The target is a putative calcium-binding protein from Entamoeba.

Target sequence: MPEDKPQGKTIEEFFAEIDLDNDGSVNADEYFSGVKMWRKDITDDDKPSQTLLFHLADLNDDGEIDIRQFARLIAILNRGFGKDIKSVFTAVFRLLDIKDQGKIGAPELERLLKKMGLQIESDDIEGFMDQVDQDLDGFITLKEFLAHFVKEPKDGQ

Starting minibinder sequence: PSQEEREKLLLRANLTKMFLYLAMGKAFMSDEERREFIEEVKESRRKVKNPRIKRLFQQIIRALEQ

Modelled complex:
């Protein structure tokens, strides 16, 4: 279990406070309200990034996360979530990298795009992978992922 | 590059910019910049012939307008 106790509470105690109907899971609104109370540096301006991170933690795609998924998301936030592009995309990558292998492939990238509301075919994903994957081994490292997103692309590129 | 390859490259560039906005909100793109980007995406969509790629441009527009 993550050892972050900003209010002297365990992750289990925190989850129980935001699980208002005590059904063992929390939705995006409960999560966002809770994390704002827990992390004073998180404000309403962070709602887009926090909502994306929540949906990436929602491995069952049912709009809710259980305590294990919640604990994993909080642990990733505790590794250094800030408000800048690098911090946000580091958290995104870590949530996609379920097996903690330091790399993601086309299925993980497809999952990200679908969580953002897009239907992208395998051919489109492969084209995107080729642009980011400098070694052409079918995988993207965290360094490659950040290099693509931390530097804003030029117009039409 | 073929017409389809050019359309895929254009789509990818716009997807990347949309993705940055959806993840970062106003920290990446102001409301004025977002409105300008929407018009650029609409213009790009008009030039696309592949119907699947054209539909994806429409999804980008919808995501930016919400």
């Amino acid at each position: 279990m993550p050892e972050d106790k900003p209010q002297g509470k365990t992750i289990e105690e925190f989850f129980a406070e935001i699980d208002l109907d005590n059904d063992g899971s929390v939705n995006a609104d409960e999560y966002f309200s809770g994390v704002k109370m827990w992390r004073k540096d998180i404000t309403d301006d962070d709602k887009p990034s926090q909502t994306l991170l929540f949906h990436l933690a929602d491995l069952n795609d049912d709009g809710e996360i259980d305590i294990r998924q919640f604990a994993r998301l909080i642990a990733i936030l505790n590794r250094g979530f800030g408000k800048d592009i690098k911090s946000v995309f580091t958290a995104v990558f870590r949530l996609l990298d379920i097996k903690d292998q330091g790399k993601i492939g086309a299925p993980e990238l497809e999952r990200l795009l679908k969580k953002m509301g897009l239907q992208i075919e395998s051919d489109d994903i492969e084209g995107f992978m080729d642009q980011v994957d400098q070694d052409l081994d079918g995988f993207i490292t965290l360094k490659e992922f950040l290099a693509h997103f931390v530097k804003e692309p030029k117009d039409g590129q | 590059p073929s017409q389809e390859e050019r359309e895929k490259l254009l789509l990818r560039a716009n997807l990347t910019k949309m993705f940055l906005y959806l993840a970062m909100g106003k920290a990446f793109m102001s409301d004025e910049e977002r409105r300008e980007f929407i018009e650029e995406v609409k213009e790009s969509r008009r030039k696309v012939k592949n119907p699947r790629i054209k539909r994806l441009f429409q999804q980008i527009i919808r995501a930016l307008e919400q």

All structures and binding effects described here are predicted by computation, and none has been measured.

## Mutant 1

F19W with R52H is predicted to be strongly deleterious. In the parent sequence, binder Phe19 on helix 1 sits among target Phe89, Leu112, Met116 and Phe149, while binder Arg52 on helix 3 forms a salt bridge with target Glu121. The mutant has no reliable bound structure. Tryptophan may be too bulky for this hydrophobic pocket, and mostly uncharged histidine would likely forfeit the salt bridge.

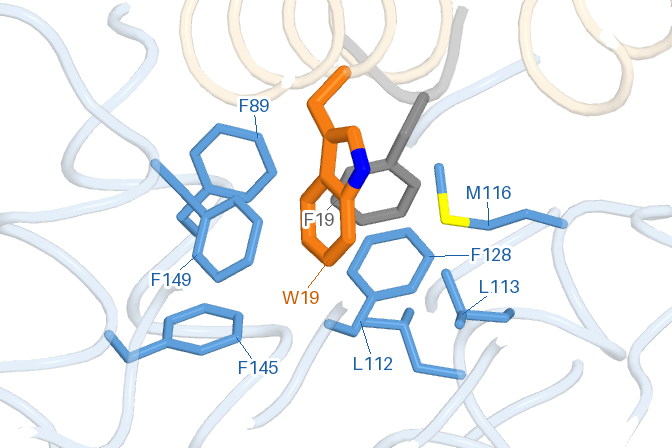
Binder F19W among target Phe89, Leu112, Met116 and Phe149, with the old side chain gray, the new one orange and target residues blue. The close-ups each come from a single predicted structure, whose polar contacts are dashed; the description keeps to bonds found in a majority of the models.

## Mutant 2

With R12A and A23W, the design is far less likely to bind, by the model. Binder Arg12 originally lies against target Gly127 and Phe128, and binder Ala23 touches target Phe89 while sharing a backbone hydrogen bond with target Ser49. The mutant cannot be placed with confidence, perhaps because such a close approach leaves no room for tryptophan.

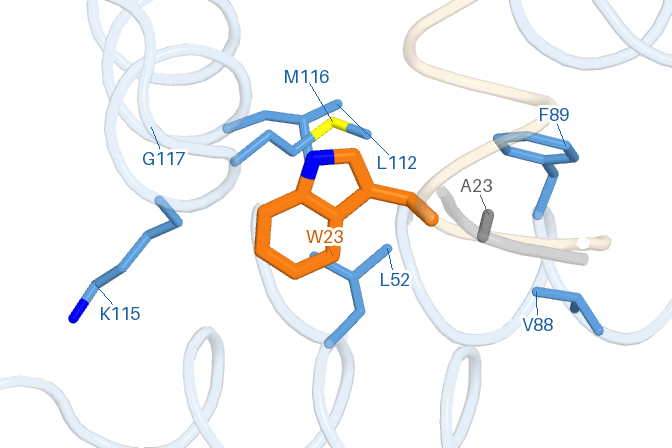
Binder A23W, overlaid on the parent pose, with target Leu52, Val88, Phe89 and Met116.

## Mutant 3

The pair T16V and R52P is predicted to be very harmful. Binder Thr16 rests on target Phe149 in the parent sequence, but the mutant's contacts are uncertain. Proline cannot form the salt bridge to target Glu121 and may distort helix 3, though valine could also contribute.

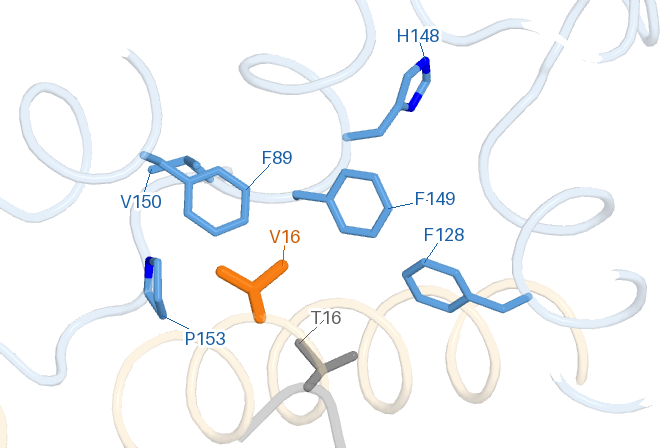
Binder T16V near target Phe128, His148 and Phe149.

## Mutant 4

R12F and M18I make binding less likely, by the model. They replace the binder side chains lying against target Gly127 and Phe128, and against target Leu118, respectively. No trustworthy complex emerges, so contacts cannot explain the decline.

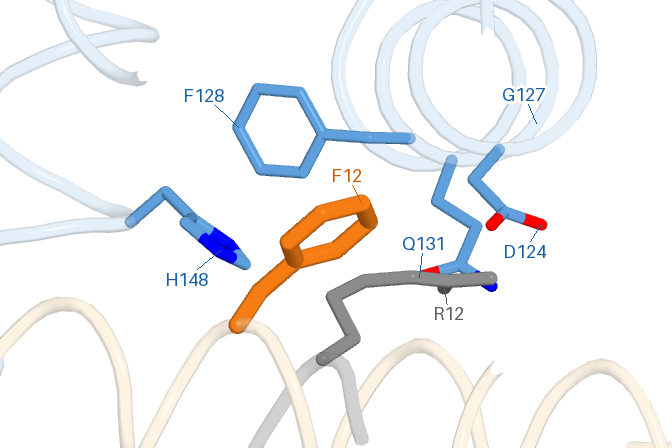
Binder R12F beside target Gly127, Phe128 and Gln131.

## Mutant 5

M18F with L22R is predicted to be strongly beneficial. Binder Met18 touches only target Leu118, whereas Phe18 also reaches target Met116. Binder Arg22 keeps leucine's contact with Met116 and adds a hydrogen bond to its backbone, and binder Leu15 gains target Leu113. A broader ring and a long hydrogen-bond donor plausibly suit this helix end, though their effects are not separated. Both mutations enter the parent sequence.

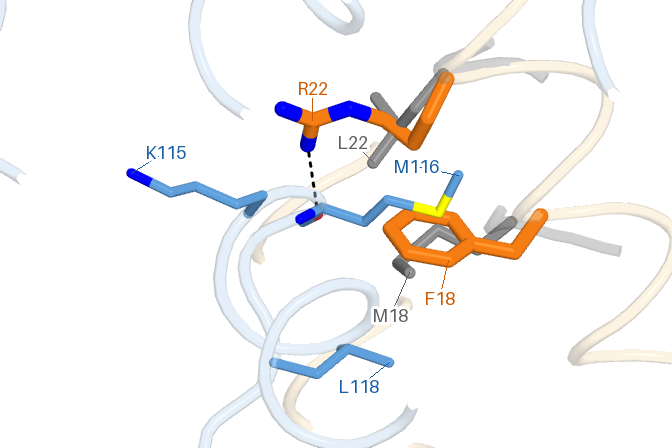
Binder L22R and M18F with target Lys115, Met116 and Leu118.

## Mutant 6

Together, K8L and A23L are predicted to be highly deleterious. Binder Lys8 contacts and hydrogen-bonds to target Gln131, while Leu8 meets target Gly127 instead. Binder Leu23 retains alanine's contacts and adds target Leu52, Val88, Val92 and Met116. These additions may reflect crowding, which would also fit A23W.

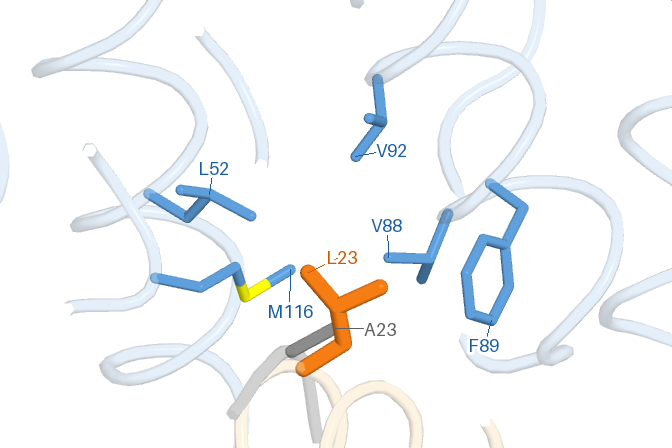
Binder A23L among target Leu52, Val88, Phe89, Val92 and Met116.

## Mutant 7

A mutant carrying R22L and Q59H is much less likely to bind, by the model. In the parent sequence, binder Arg22 and Gln59 hydrogen-bond to the backbones of target Met116 and Gln119, respectively. Leucine cannot make the first bond and histidine may fit the second poorly, but there is no dependable mutant pose to check.

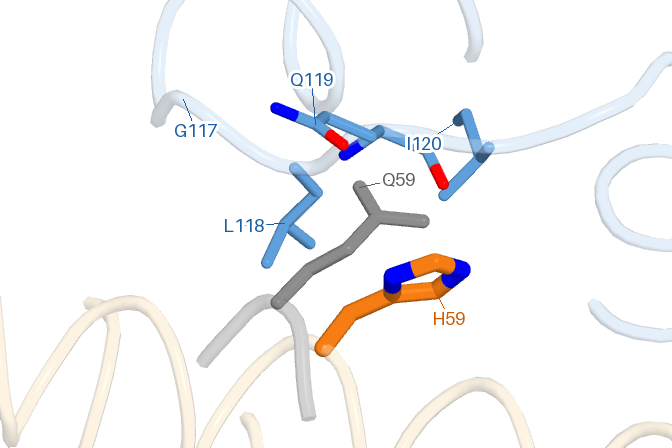
Binder Q59H beside target Gly117, Leu118, Gln119 and Ile120.

## Mutant 8

R12L plus F19K is predicted to be severely harmful. In the current parent sequence, binder Arg12 hydrogen-bonds to target His148, and binder Phe19 nestles against target Phe89, Leu113, Met116 and Phe149. The mutant's placement is unresolved. Burying lysine's charge in that pocket is probably costly, and leucine cannot replace arginine's hydrogen bond.

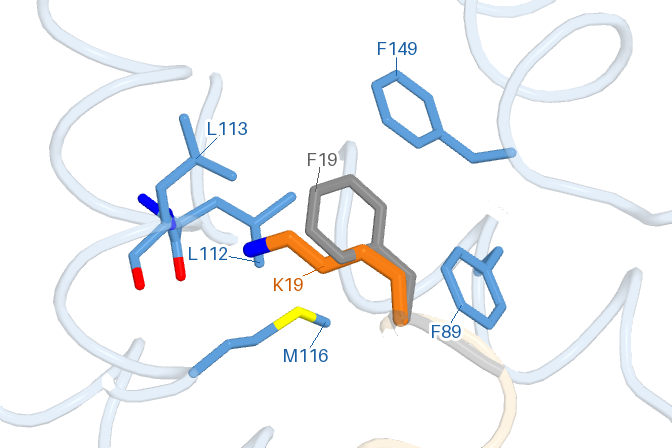
Binder F19K, superimposed on the parent pose, with target Phe89, Leu113, Met116 and Phe149.

## Mutant 9

Combining F18Y and M24I is predicted to be strongly deleterious. Binder Tyr18 stays on target Leu118 but trades packing against target Met116 for a hydrogen bond to its backbone. Binder Met24 lies against target Ile85 and Val88, whereas Ile24 only grazes target Pro48 and Ile85, perhaps for lack of reach. Binder Arg52 also loses a salt bridge with target Asp124.

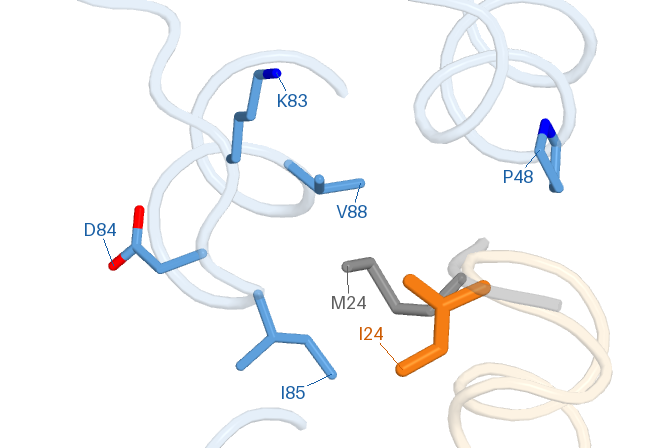
Binder M24I near target Pro48, Ile85 and Val88.

## Mutant 10

L11A and Q59D are predicted to be neutral together. Binder Leu11 only brushes target Gln131, and Ala11 makes no lasting contact. Binder Asp59, like glutamine, lies along target Leu118 and Gln119 and hydrogen-bonds to the latter's backbone, which may explain the tolerance. Neither mutation is kept.

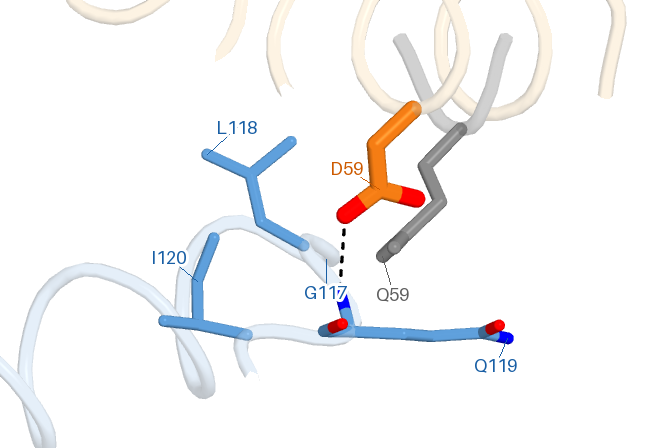
Binder Q59D alongside target Leu118 and Gln119.

## Mutant 11

With R12Y and A63I, the design is more likely to bind, by the model. Binder Tyr12 gives up arginine's hydrogen bond to target His148 and lies across target Gly127, Phe128 and Gln131. Binder Ile63 reaches target Gly117, where alanine has no stable contact. Both may cover surface left open by glycine, although binder Phe19 loses target Phe89. The parent sequence takes both mutations.

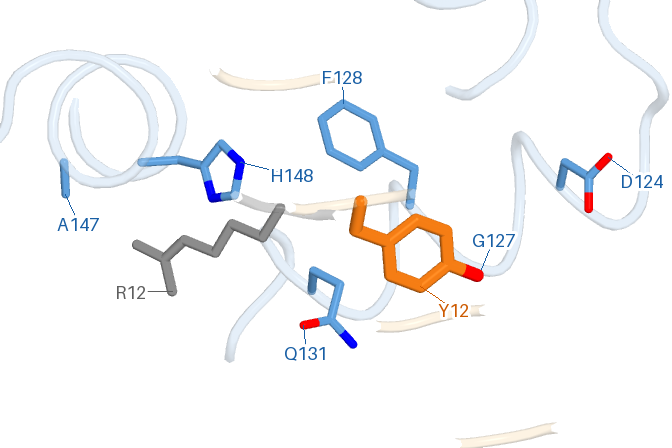
Binder R12Y with target Gly127, Phe128, Gln131 and His148.

## Mutant 12

F28K with I60F is predicted to be very harmful. Beforehand, binder Phe28, in a loop, skims target Ile85, and binder Ile60 sits against target Leu118. No convincing complex is found afterward. A ring at position 60 may crowd Leu118, or losing Phe28 may unsettle the binder's loop.

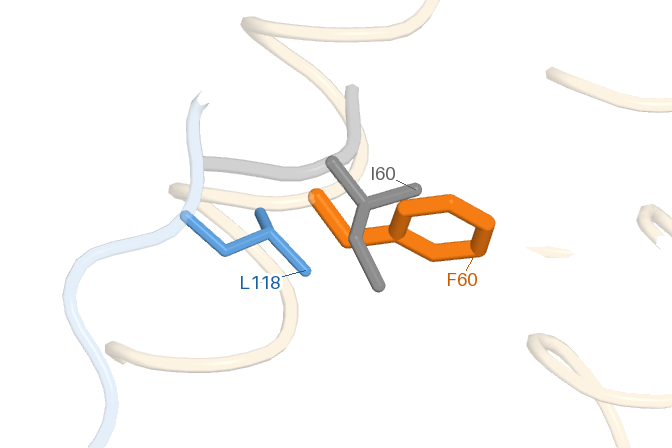
Binder I60F, overlaid on the parent pose, beside target Leu118.

## Mutant 13

Y12N and G25V leave the design far less likely to bind, by the model. Binder Asn12 touches target Gln131 and His148 but lacks tyrosine's coverage of Gly127 and Phe128. Binder Val25 presses on target Pro48, which glycine hardly reaches. Binder Phe19 exchanges target Phe128 for Phe89, and binder Thr16 moves its hydrogen bond to the backbone of target His148, suggesting that the helix settles less favorably.

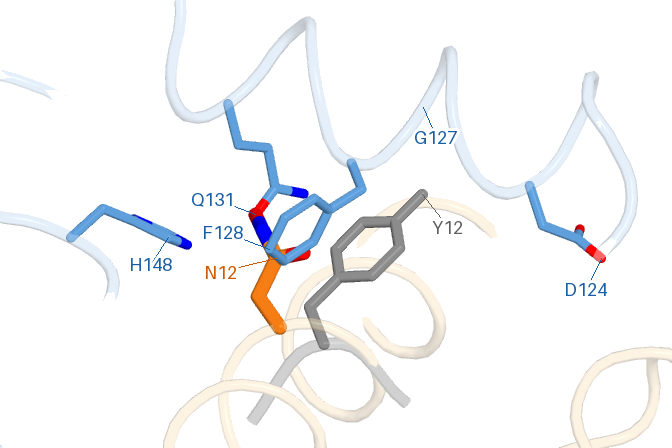
Binder Y12N near target Gly127, Phe128, Gln131 and His148.

## Mutant 14

The pair F19M and L56V is predicted to be very helpful. Binder Met19 keeps phenylalanine's contacts with target Leu112, Leu113, Met116, Phe128 and Phe149, dropping Leu109. Binder Val56 retains target Ile120 but leaves Asp124. Meanwhile, binder Leu20 gains target Phe149, and binder Met24 gains target Asp84. Flexible methionine, smaller valine or both may let the helices seat better. Both join the parent sequence.

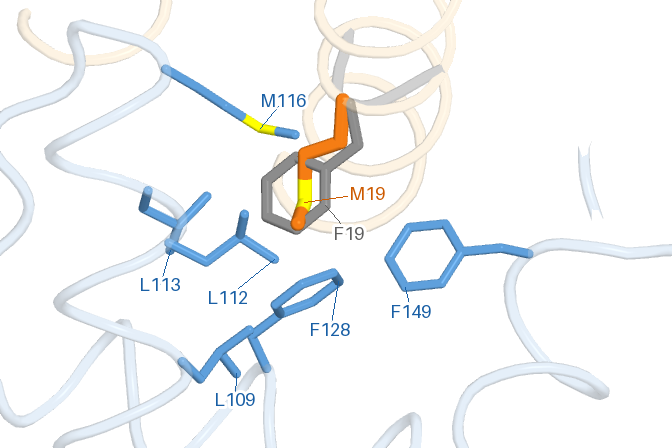
Binder F19M among target Leu109, Leu112, Leu113, Met116, Phe128 and Phe149.

## Mutant 15

L20Q plus R22T is predicted to be harmless, with no clear gain. Binder Gln20 keeps leucine's contacts with target Ile85 and Phe89, and swaps packing on target Phe149 for a hydrogen bond to its backbone. Binder Thr22 still touches target Met116 but lacks arginine's hydrogen bond. One bond may offset the other. The parent sequence is unchanged.

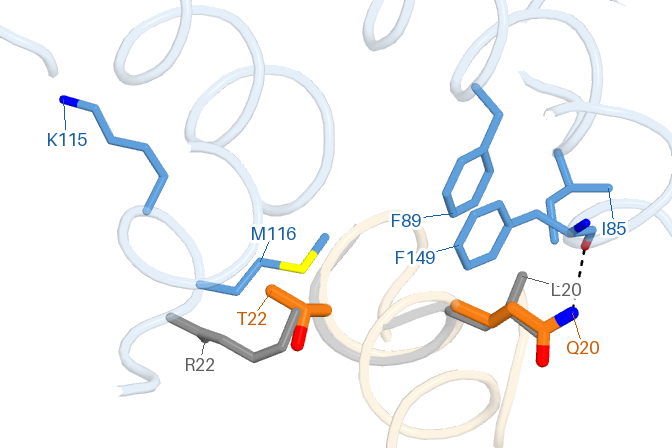
Binder L20Q and R22T with target Ile85, Phe89, Met116 and Phe149.

## Mutant 16

Together, R22L and V56L are predicted to be deleterious. Binder Leu22 touches target Met116 without the hydrogen bond, and binder Leu56, like valine, meets target Ile120. Binder Leu11, Leu15 and Ile60 lose target Asp124, Ile120 and Leu118, respectively. The larger residue at 56 may push its neighbors away, though its effect is not isolated. Neither mutation is kept.

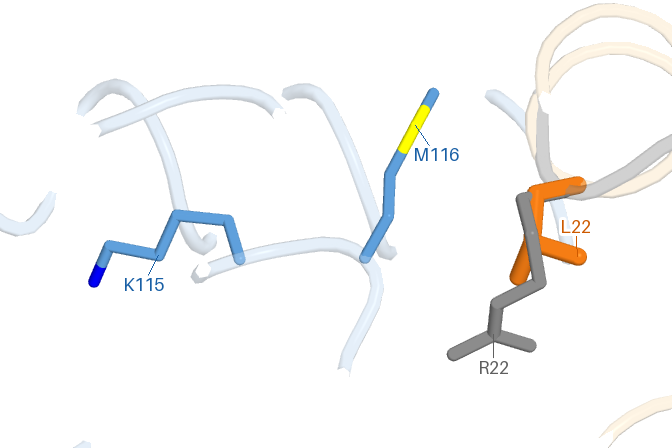
Binder R22L beside target Lys115 and Met116.

## Overall best design

Mutant 14 ranks highest, carrying R12Y, M18F, F19M, L22R, L56V and A63I. By the model, it is far more likely to bind than the starting sequence, and its interface is confidently predicted.

Final sequence: PSQEEREKLLLYANLTKFMLYRAMGKAFMSDEERREFIEEVKESRRKVKNPRIKRVFQQIIRILEQ

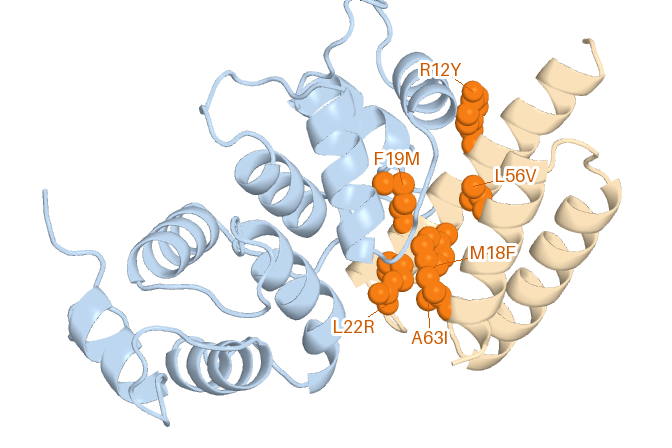
The whole final complex, with the target pale blue, the binder pale orange and side chains that differ from the start as orange spheres.

## What this target wants

The predictions favor a largely hydrophobic face on binder helix 1, though paired mutations make each preference an inference. At its center, flexible Met19 fills the pocket of target Leu112, Leu113, Met116, Phe128 and Phe149, flanked by binder Leu15 and Leu20. Around it, the favored binder residues are aromatic Tyr12 over target Gly127, Thr16 hydrogen-bonding to target His148, Phe18 on target Leu118, Arg22 reaching the target Met116 backbone, small Ala23 beside target Ser49, and long Met24 on target Ile85 and Val88.

On helix 3, they favor aliphatic Val56, Ile60 and Ile63 along the target loop from Gly117 to Ile120, with binder Arg52 pairing with an acidic target residue. Binder position 59 appears to accept glutamine or aspartate, and binder Gln20 and Thr22 are tolerated together.

The predictions disfavor binders with tryptophan or lysine at 19, bulk at 23 or 25, isoleucine or tyrosine at 18, isoleucine at 24, leucine at 22, histidine or proline at 52, histidine at 59, or phenylalanine at 60. At 12, tyrosine is the only replacement tried that appears in an improved mutant. Fit seems to matter more than added contact.